# Designing a minibinder against a bacterial nicotinamidase

The target was a bacterial nicotinamidase, an enzyme that converts nicotinamide to nicotinic acid. The sequence used may represent one domain of the protein.

Target sequence: MKALLIVDLQNDFLPGGALPAPDGKQIIPVVNKLLDRFELVIASKDWHPEDSIHFEKWPLHCLANSEGAAFPAGLEQSKINTVVLKGTRNSDDGYSAFEATNLQLNNYLAENKVDELYICGLTTEYCVKNTVLDALDANYKTYVFRDAVEAVKAKAGDEEKAWQEMQSAGASIVYSEEIRKNA

The binder started as this 65-residue helical design: MLTFEELAEKMENEEQREAFYRMVEAYRKDPGSSAVAIGISEEMQRLGMKLKVEIHKALKAEAAQ

The two are predicted to dock like this:
Amino acid sequence: MKALLIVDLQNDFLPGGALPAPDGKQIIPVVNKLLDRFELVIASKDWHPEDSIHFEKWPLHCLANSEGAAFPAGLEQSKINTVVLKGTRNSDDGYSAFEATNLQLNNYLAENKVDELYICGLTTEYCVKNTVLDALDANYKTYVFRDAVEAVKAKAGDEEKAWQEMQSAGASIVYSEEIRKNA
Amino acid sequence: MLTFEELAEKMENEEQREAFYRMVEAYRKDPGSSAVAIGISEEMQRLGMKLKVEIHKALKAEAAQ
């Protein structure tokens, strides 16, 4: 089975949020088109407690129950089958959807007989990259949508290095137009 | 939530206080910048500043107005 995993497409990672990917809004229409092309759609969210030691390294973002942690209004979220929450504890973790605490993502994927995982979302250099690397380590055939991820672009070179790391680890880079609806 | 004046008073030394006001100025110039926000976090860590969460809360609250 093929599954779509939408990584951290949340208001705080979009323009107007606490840690925006400058071009992040551009992926929303692409992600919406992808929603109908997969029987299983999973989304991850950063979901941090306000007092987390995570914020010793990062500005406050994606606080549990906040508008910053919400999906953007333009996302067709009714088509998402399951939401996984990460970074929910007082620890510096939650850089991968596989670190989710409300649901063990690897067990969930195995129960649904997923063998191909297609990844989109925010941001290329952090949660997208780390989720891709974990998916490969867990032996999923892993695809990343070049036109459905965006970078935070905080440090020169980080975006390009992240693409190189994902490709070197065995991820396939694809475009949304390569995925067809099943008739 | 602490005001910027209250936060400045709680800095442990003059270096931290001067850095705090530079962070406020940098944030005001470009409140939508991840590079600025991450840079502020890195500088606070380098200087051993306390109240990091309170500082980020105050900056975010001002930008929301």

The site on the target consisted of a helical stretch (Phe55, Glu56 and Lys57) and loop residues: Ala18 through Pro20, Glu50, Trp58 through Leu60, Val152, Ala154 and Lys155.

A script chose each substitution and applied it to the best design so far. All structures and changes in binding described here were computed rather than measured.

1. Changing the binder's Gln45 to Val, in helix 3, left predicted binding about the same. The starting design had no reliable placement on the target, and the new valine only grazed the target's Glu56. Gln45 stayed.

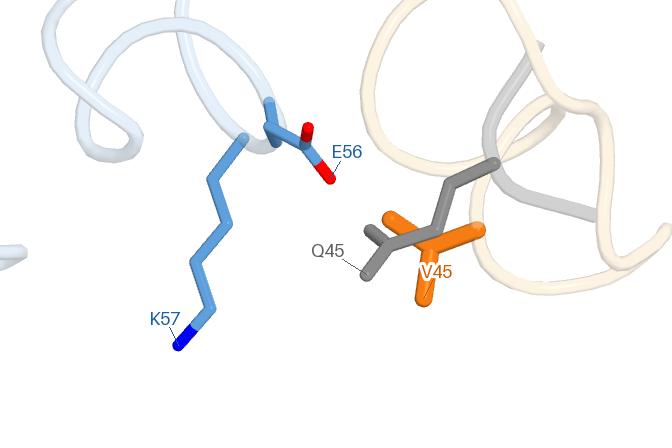
Gln45 to Val, with the old side chain in gray, the new one in orange, and target residues Glu56 and Lys57 in blue. Only one of the repeated predictions is pictured each time, with dashes for its possible hydrogen bonds; some don't hold up in repeat predictions, and the text doesn't count them.

2. Ile38 to Thr, also in the binder's helix 3, was disfavored by the calculation and dropped. Threonine keeps isoleucine's branching but is smaller and more polar. Lost hydrophobic surface may have mattered, though neither design was placed firmly enough to show it.

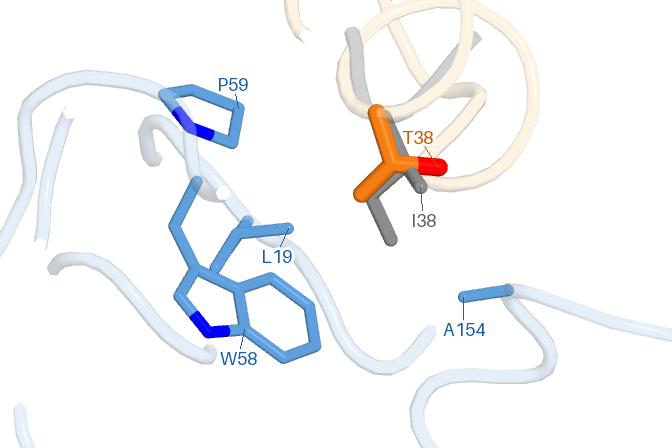
Ile38 to Thr, with target residues Leu19, Trp58, Pro59 and Ala154.

3. In the binder's helix 4, Lys57 to Arg made no appreciable difference to the prediction and was not kept. Both side chains are long and positively charged, but with the binding geometry unsettled, there were no contacts to compare.

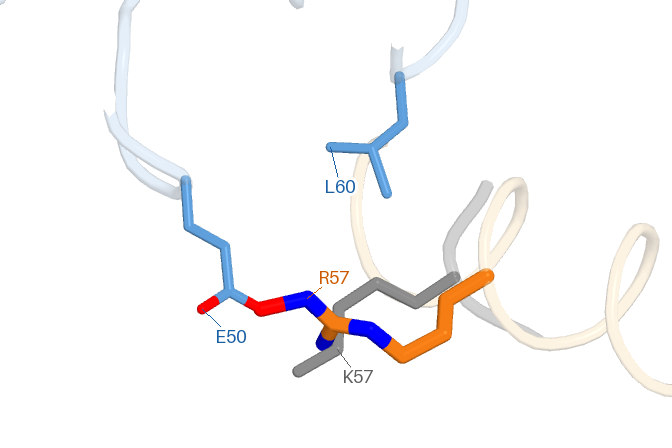
Lys57 to Arg in the binder, with the target's Glu50 and Leu60.

4. The predicted effect of changing the binder's Ile38 to Asp was negative, so isoleucine remained. No dependable contacts explained the result, but together with the threonine variant it suggested a preference for a nonpolar side chain here.

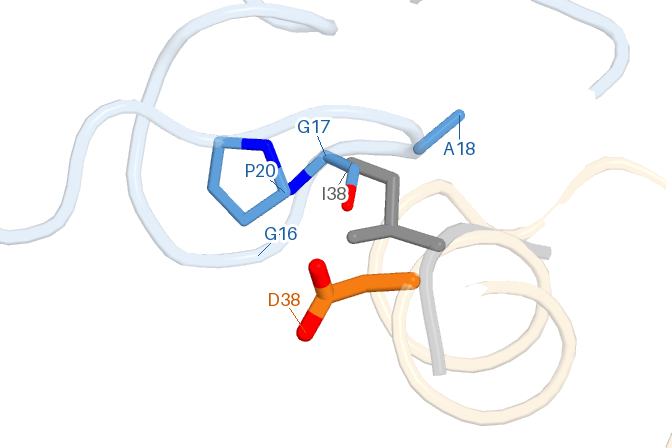
Ile38 to Asp, with the old binder laid onto the new pose and target residues Gly16, Gly17, Ala18 and Pro20.

5. Val53 to Ala, in the binder's helix 4, was neutral in the calculation. Trimming this hydrophobic side chain left the binder's position as uncertain as before, and valine was retained.

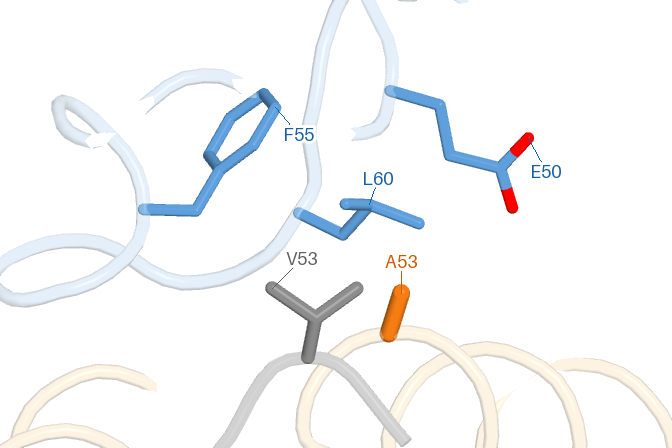
Val53 to Ala, with target residues Glu50, Phe55 and Leu60.

6. Replacing the binder's Ser34 with Leu, in helix 3, was predicted to diminish binding, and serine stayed. A small hydroxyl-bearing residue had become bulky and nonpolar, but without a trustworthy pose the cause was unclear.

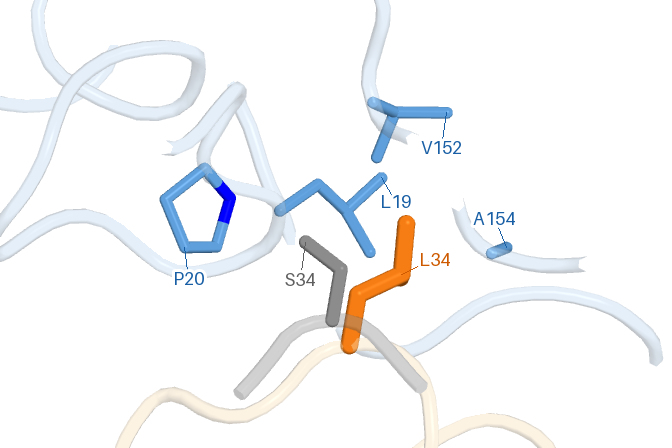
Ser34 to Leu, with target residues Leu19, Pro20, Val152 and Ala154.

7. Ser41 to Gln, in the binder's helix 3, was favored by the calculation. Where the serine design had lacked a settled pose, glutamine hydrogen-bonded to the target's backbone at Phe55 and Glu56 and lay against its Lys57, Trp58 and Pro59. The longer side chain probably brought an amide within reach of backbone groups too distant for serine. This variant became the best design so far.

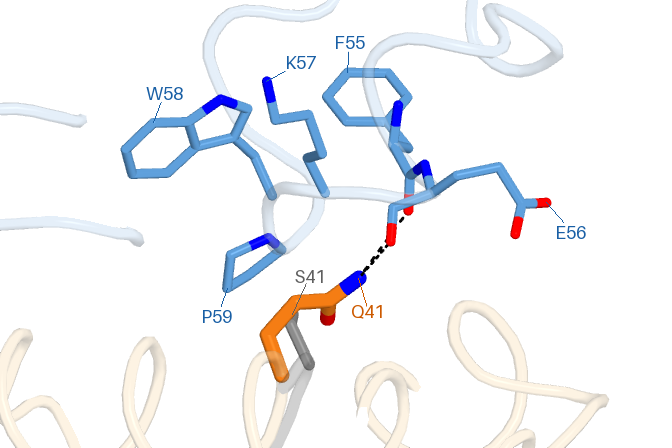
Ser41 to Gln, with target residues Phe55 through Pro59.

8. Lys60 to Gln, in the binder's helix 4, was predicted to boost binding greatly. Lysine had only brushed the target's Ala18, whereas glutamine formed a hydrogen bond to the backbone of the target's Leu60. The binder's Ile38 also gained contact with the target's Pro59. A neutral amide may suit this spot because it can bond to backbone without the cost of stripping water from a charge. Gln60 was carried forward alongside Gln41.

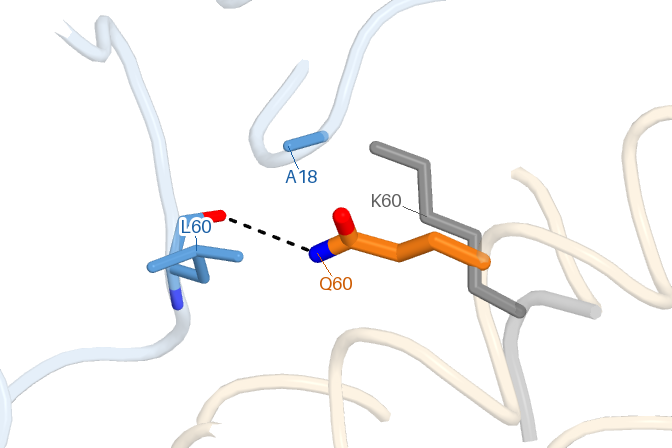
Lys60 to Gln, with target residues Ala18 and Leu60.

9. Changing the binder's Lys57 to Trp had a strongly negative predicted effect and was discarded. Lysine had formed a salt bridge with the target's Glu50 and rested on its Leu60, while tryptophan lay against the target's Leu63 instead. Salt bridges from binder Glu42 to target Lys155 and from binder Lys52 to target Glu56 also disappeared, as did binder Gln45's hydrogen bond to the Glu56 backbone. New packing of the binder's Val53 and His56 against the target's Glu50 and Leu60, respectively, apparently could not make up for these polar contacts.

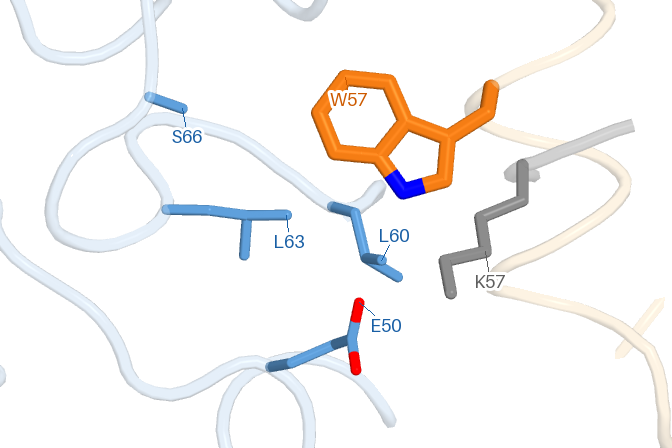
Lys57 to Trp in the binder, with the target's Glu50, Leu60, Leu63 and Ser66.

10. His56 to Trp, in the binder's helix 4, was strongly favored by the calculation. Histidine had rested on the target's Pro59, and the larger indole covered both Pro59 and Leu60. Burying more of this nonpolar patch plausibly outweighed the packing that the binder's Ala37 and Ile38 lost against that proline. Trp56 joined the best design so far.

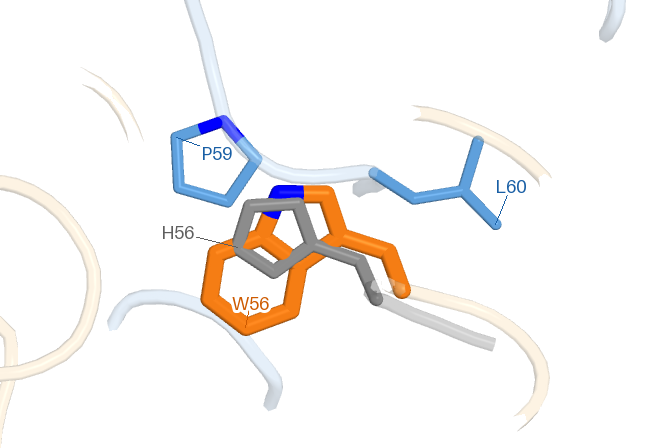
His56 to Trp, with target residues Pro59 and Leu60.

11. Gly32 to Asn, in a binder loop, left the prediction essentially unchanged and was not adopted. Glycine had skimmed the target's Pro20, and asparagine made only glancing contact with its Gly16 and Pro20, consistent with a position on the rim of the interface.

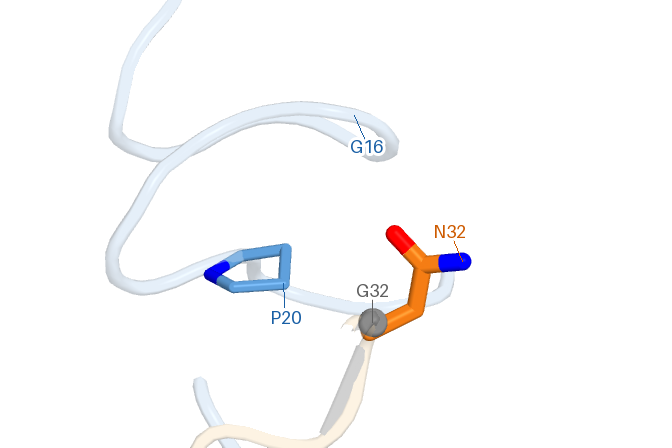
Gly32 to Asn, with target residues Gly16 and Pro20.

12. Ala37 to Val, in the binder's helix 3, was predicted to diminish binding. Alanine had lightly touched the target's Ala18, Leu19 and Pro59, and valine pressed against the latter two. Binder Ile38 gained packing with target Ala154, as did binder Val53 with target Glu56. However, the binder's Ser34 and Ile38 lost their packing against the target's Leu19, and binder Gln41 traded its backbone hydrogen bond at target Phe55 for one at target Lys57. The extra bulk seems to have nudged the helix out of its fit, and alanine stayed.

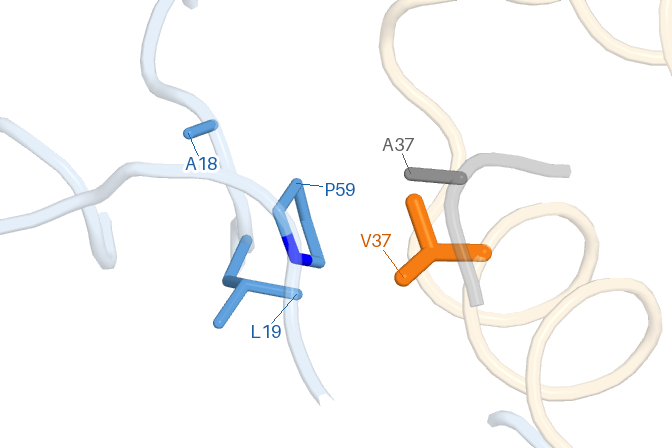
Ala37 to Val, with target residues Ala18, Leu19 and Pro59.

13. Changing the binder's Gln60 to Glu was disfavored by the calculation. The hydrogen bond to the target's Leu60 backbone gave way to faint contact with its Ala18 and Leu60, and binder Val53 came away from target Phe55. Glutamate has nearly glutamine's shape, but it is charged and lacks the amide's hydrogen-bond donor, which likely explains the difference. Glutamine was kept.

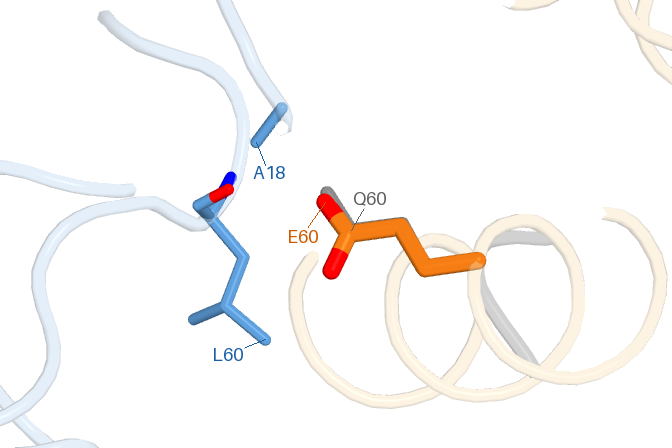
Gln60 to Glu, with target residues Ala18 and Leu60.

14. For the binder's Trp56 to Asn, the predicted effect was large and negative. Asparagine still contacted the target's Pro59 and Leu60 and added a hydrogen bond to that leucine's backbone, while the binder's Lys57 gained packing against the same residue. Yet the binder's Gln41 and Gln45 lost their bonds to the target's Glu56 backbone, and binder Val53 lost its packing against target Phe55. Since histidine had also fared much worse than tryptophan, the broad indole surface was probably what counted. Trp56 remained.

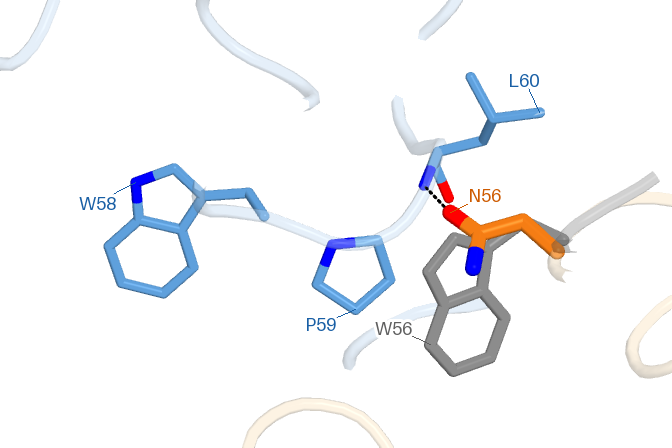
Trp56 to Asn, with target residues Trp58, Pro59 and Leu60.

15. Ser34 to Asp in the binder was predicted to diminish binding sharply and was dropped. Serine had hydrogen-bonded to the target's backbone at Leu19 and Pro20, whereas aspartate sat against these residues and Val152 without those bonds. Binder Ala35 also lost packing with target Ala154, as did binder Ile38 with target Leu19 and Trp58. Together with the leucine variant, this suggested a tight spot suited to a small hydrogen-bond donor.

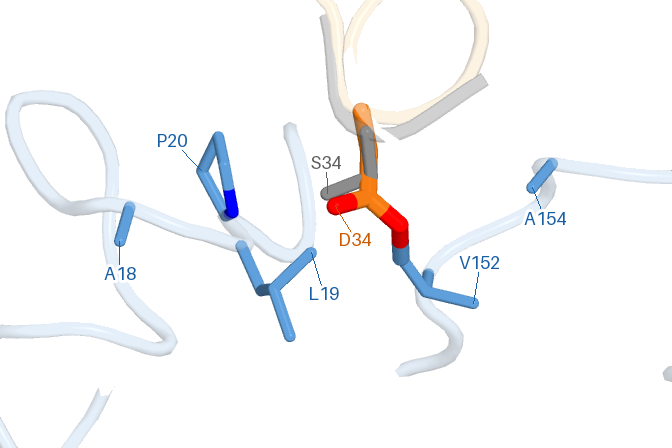
Ser34 to Asp, with target residues Ala18, Leu19, Pro20, Val152 and Ala154.

16. Shortening the binder's Ile38 to Val was neither favored nor disfavored by the calculation, so isoleucine stayed. Valine kept contact with the target's Trp58 and exchanged its Leu19 for Ala154, while binder Val53 lost packing with target Phe55. Unlike threonine and aspartate, valine is wholly nonpolar, which may be why it was tolerated.

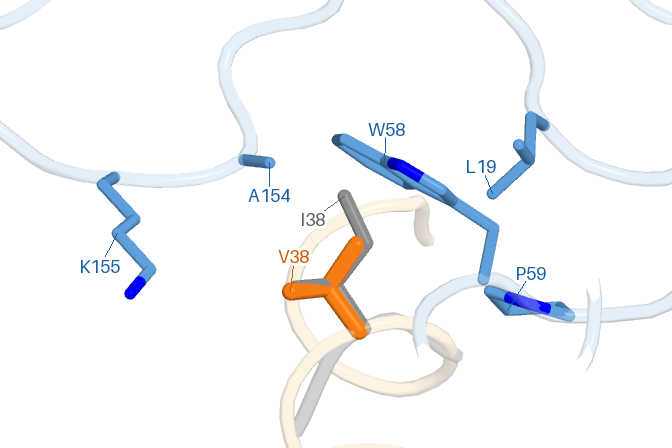
Ile38 to Val, with target residues Leu19, Trp58, Pro59, Ala154 and Lys155.

The best design overall was variant 10, combining Ser41 to Gln, Lys60 to Gln and His56 to Trp. It was strongly favored over the start and had a confidently predicted interface.

Final sequence: MLTFEELAEKMENEEQREAFYRMVEAYRKDPGSSAVAIGIQEEMQRLGMKLKVEIWKALQAEAAQ

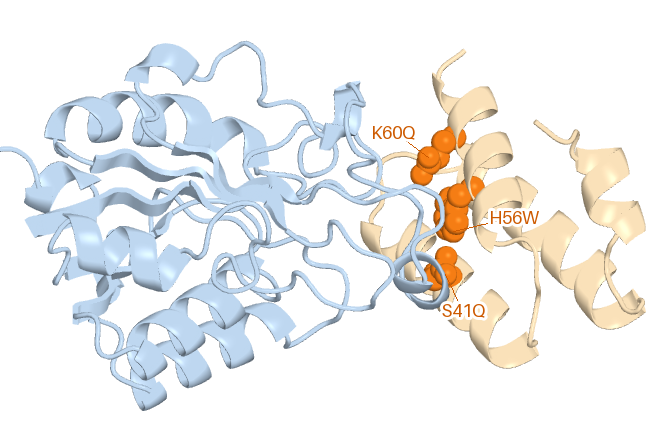
The final complex, with the target in pale blue, the binder in pale orange and the side chains that differ from the start as orange spheres.

Against this target, the predictions favored a binder that hydrogen-bonded to exposed backbone and covered the nonpolar patches beside it. Uncharged polar side chains suited the first job: a small Ser34 at the target's Leu19 and Pro20, a longer Gln41 at its Phe55 and Glu56, and Gln60 at its Leu60. The second called for a large aromatic at binder position 56, over the target's Pro59 and Leu60, and isoleucine or valine at binder position 38, against the target's Trp58.

Around these contacts, the binder's Glu42, Lys52 and Lys57 formed salt bridges with the target's Lys155, Glu56 and Glu50, respectively. The binder's Ala35, Gln45 and Val53 completed the interface. Substitutions at the last two, like arginine at position 57, were neutral, but were tried only before the pose had settled.

The predictions argued against bulk or negative charge at binder position 34, a larger residue at 37, polar residues at 38, smaller side chains at 56, tryptophan in place of the positive charge at 57, and either charge at 60. They also disfavored variants that gained local contacts while disturbing the backbone hydrogen bonds nearby.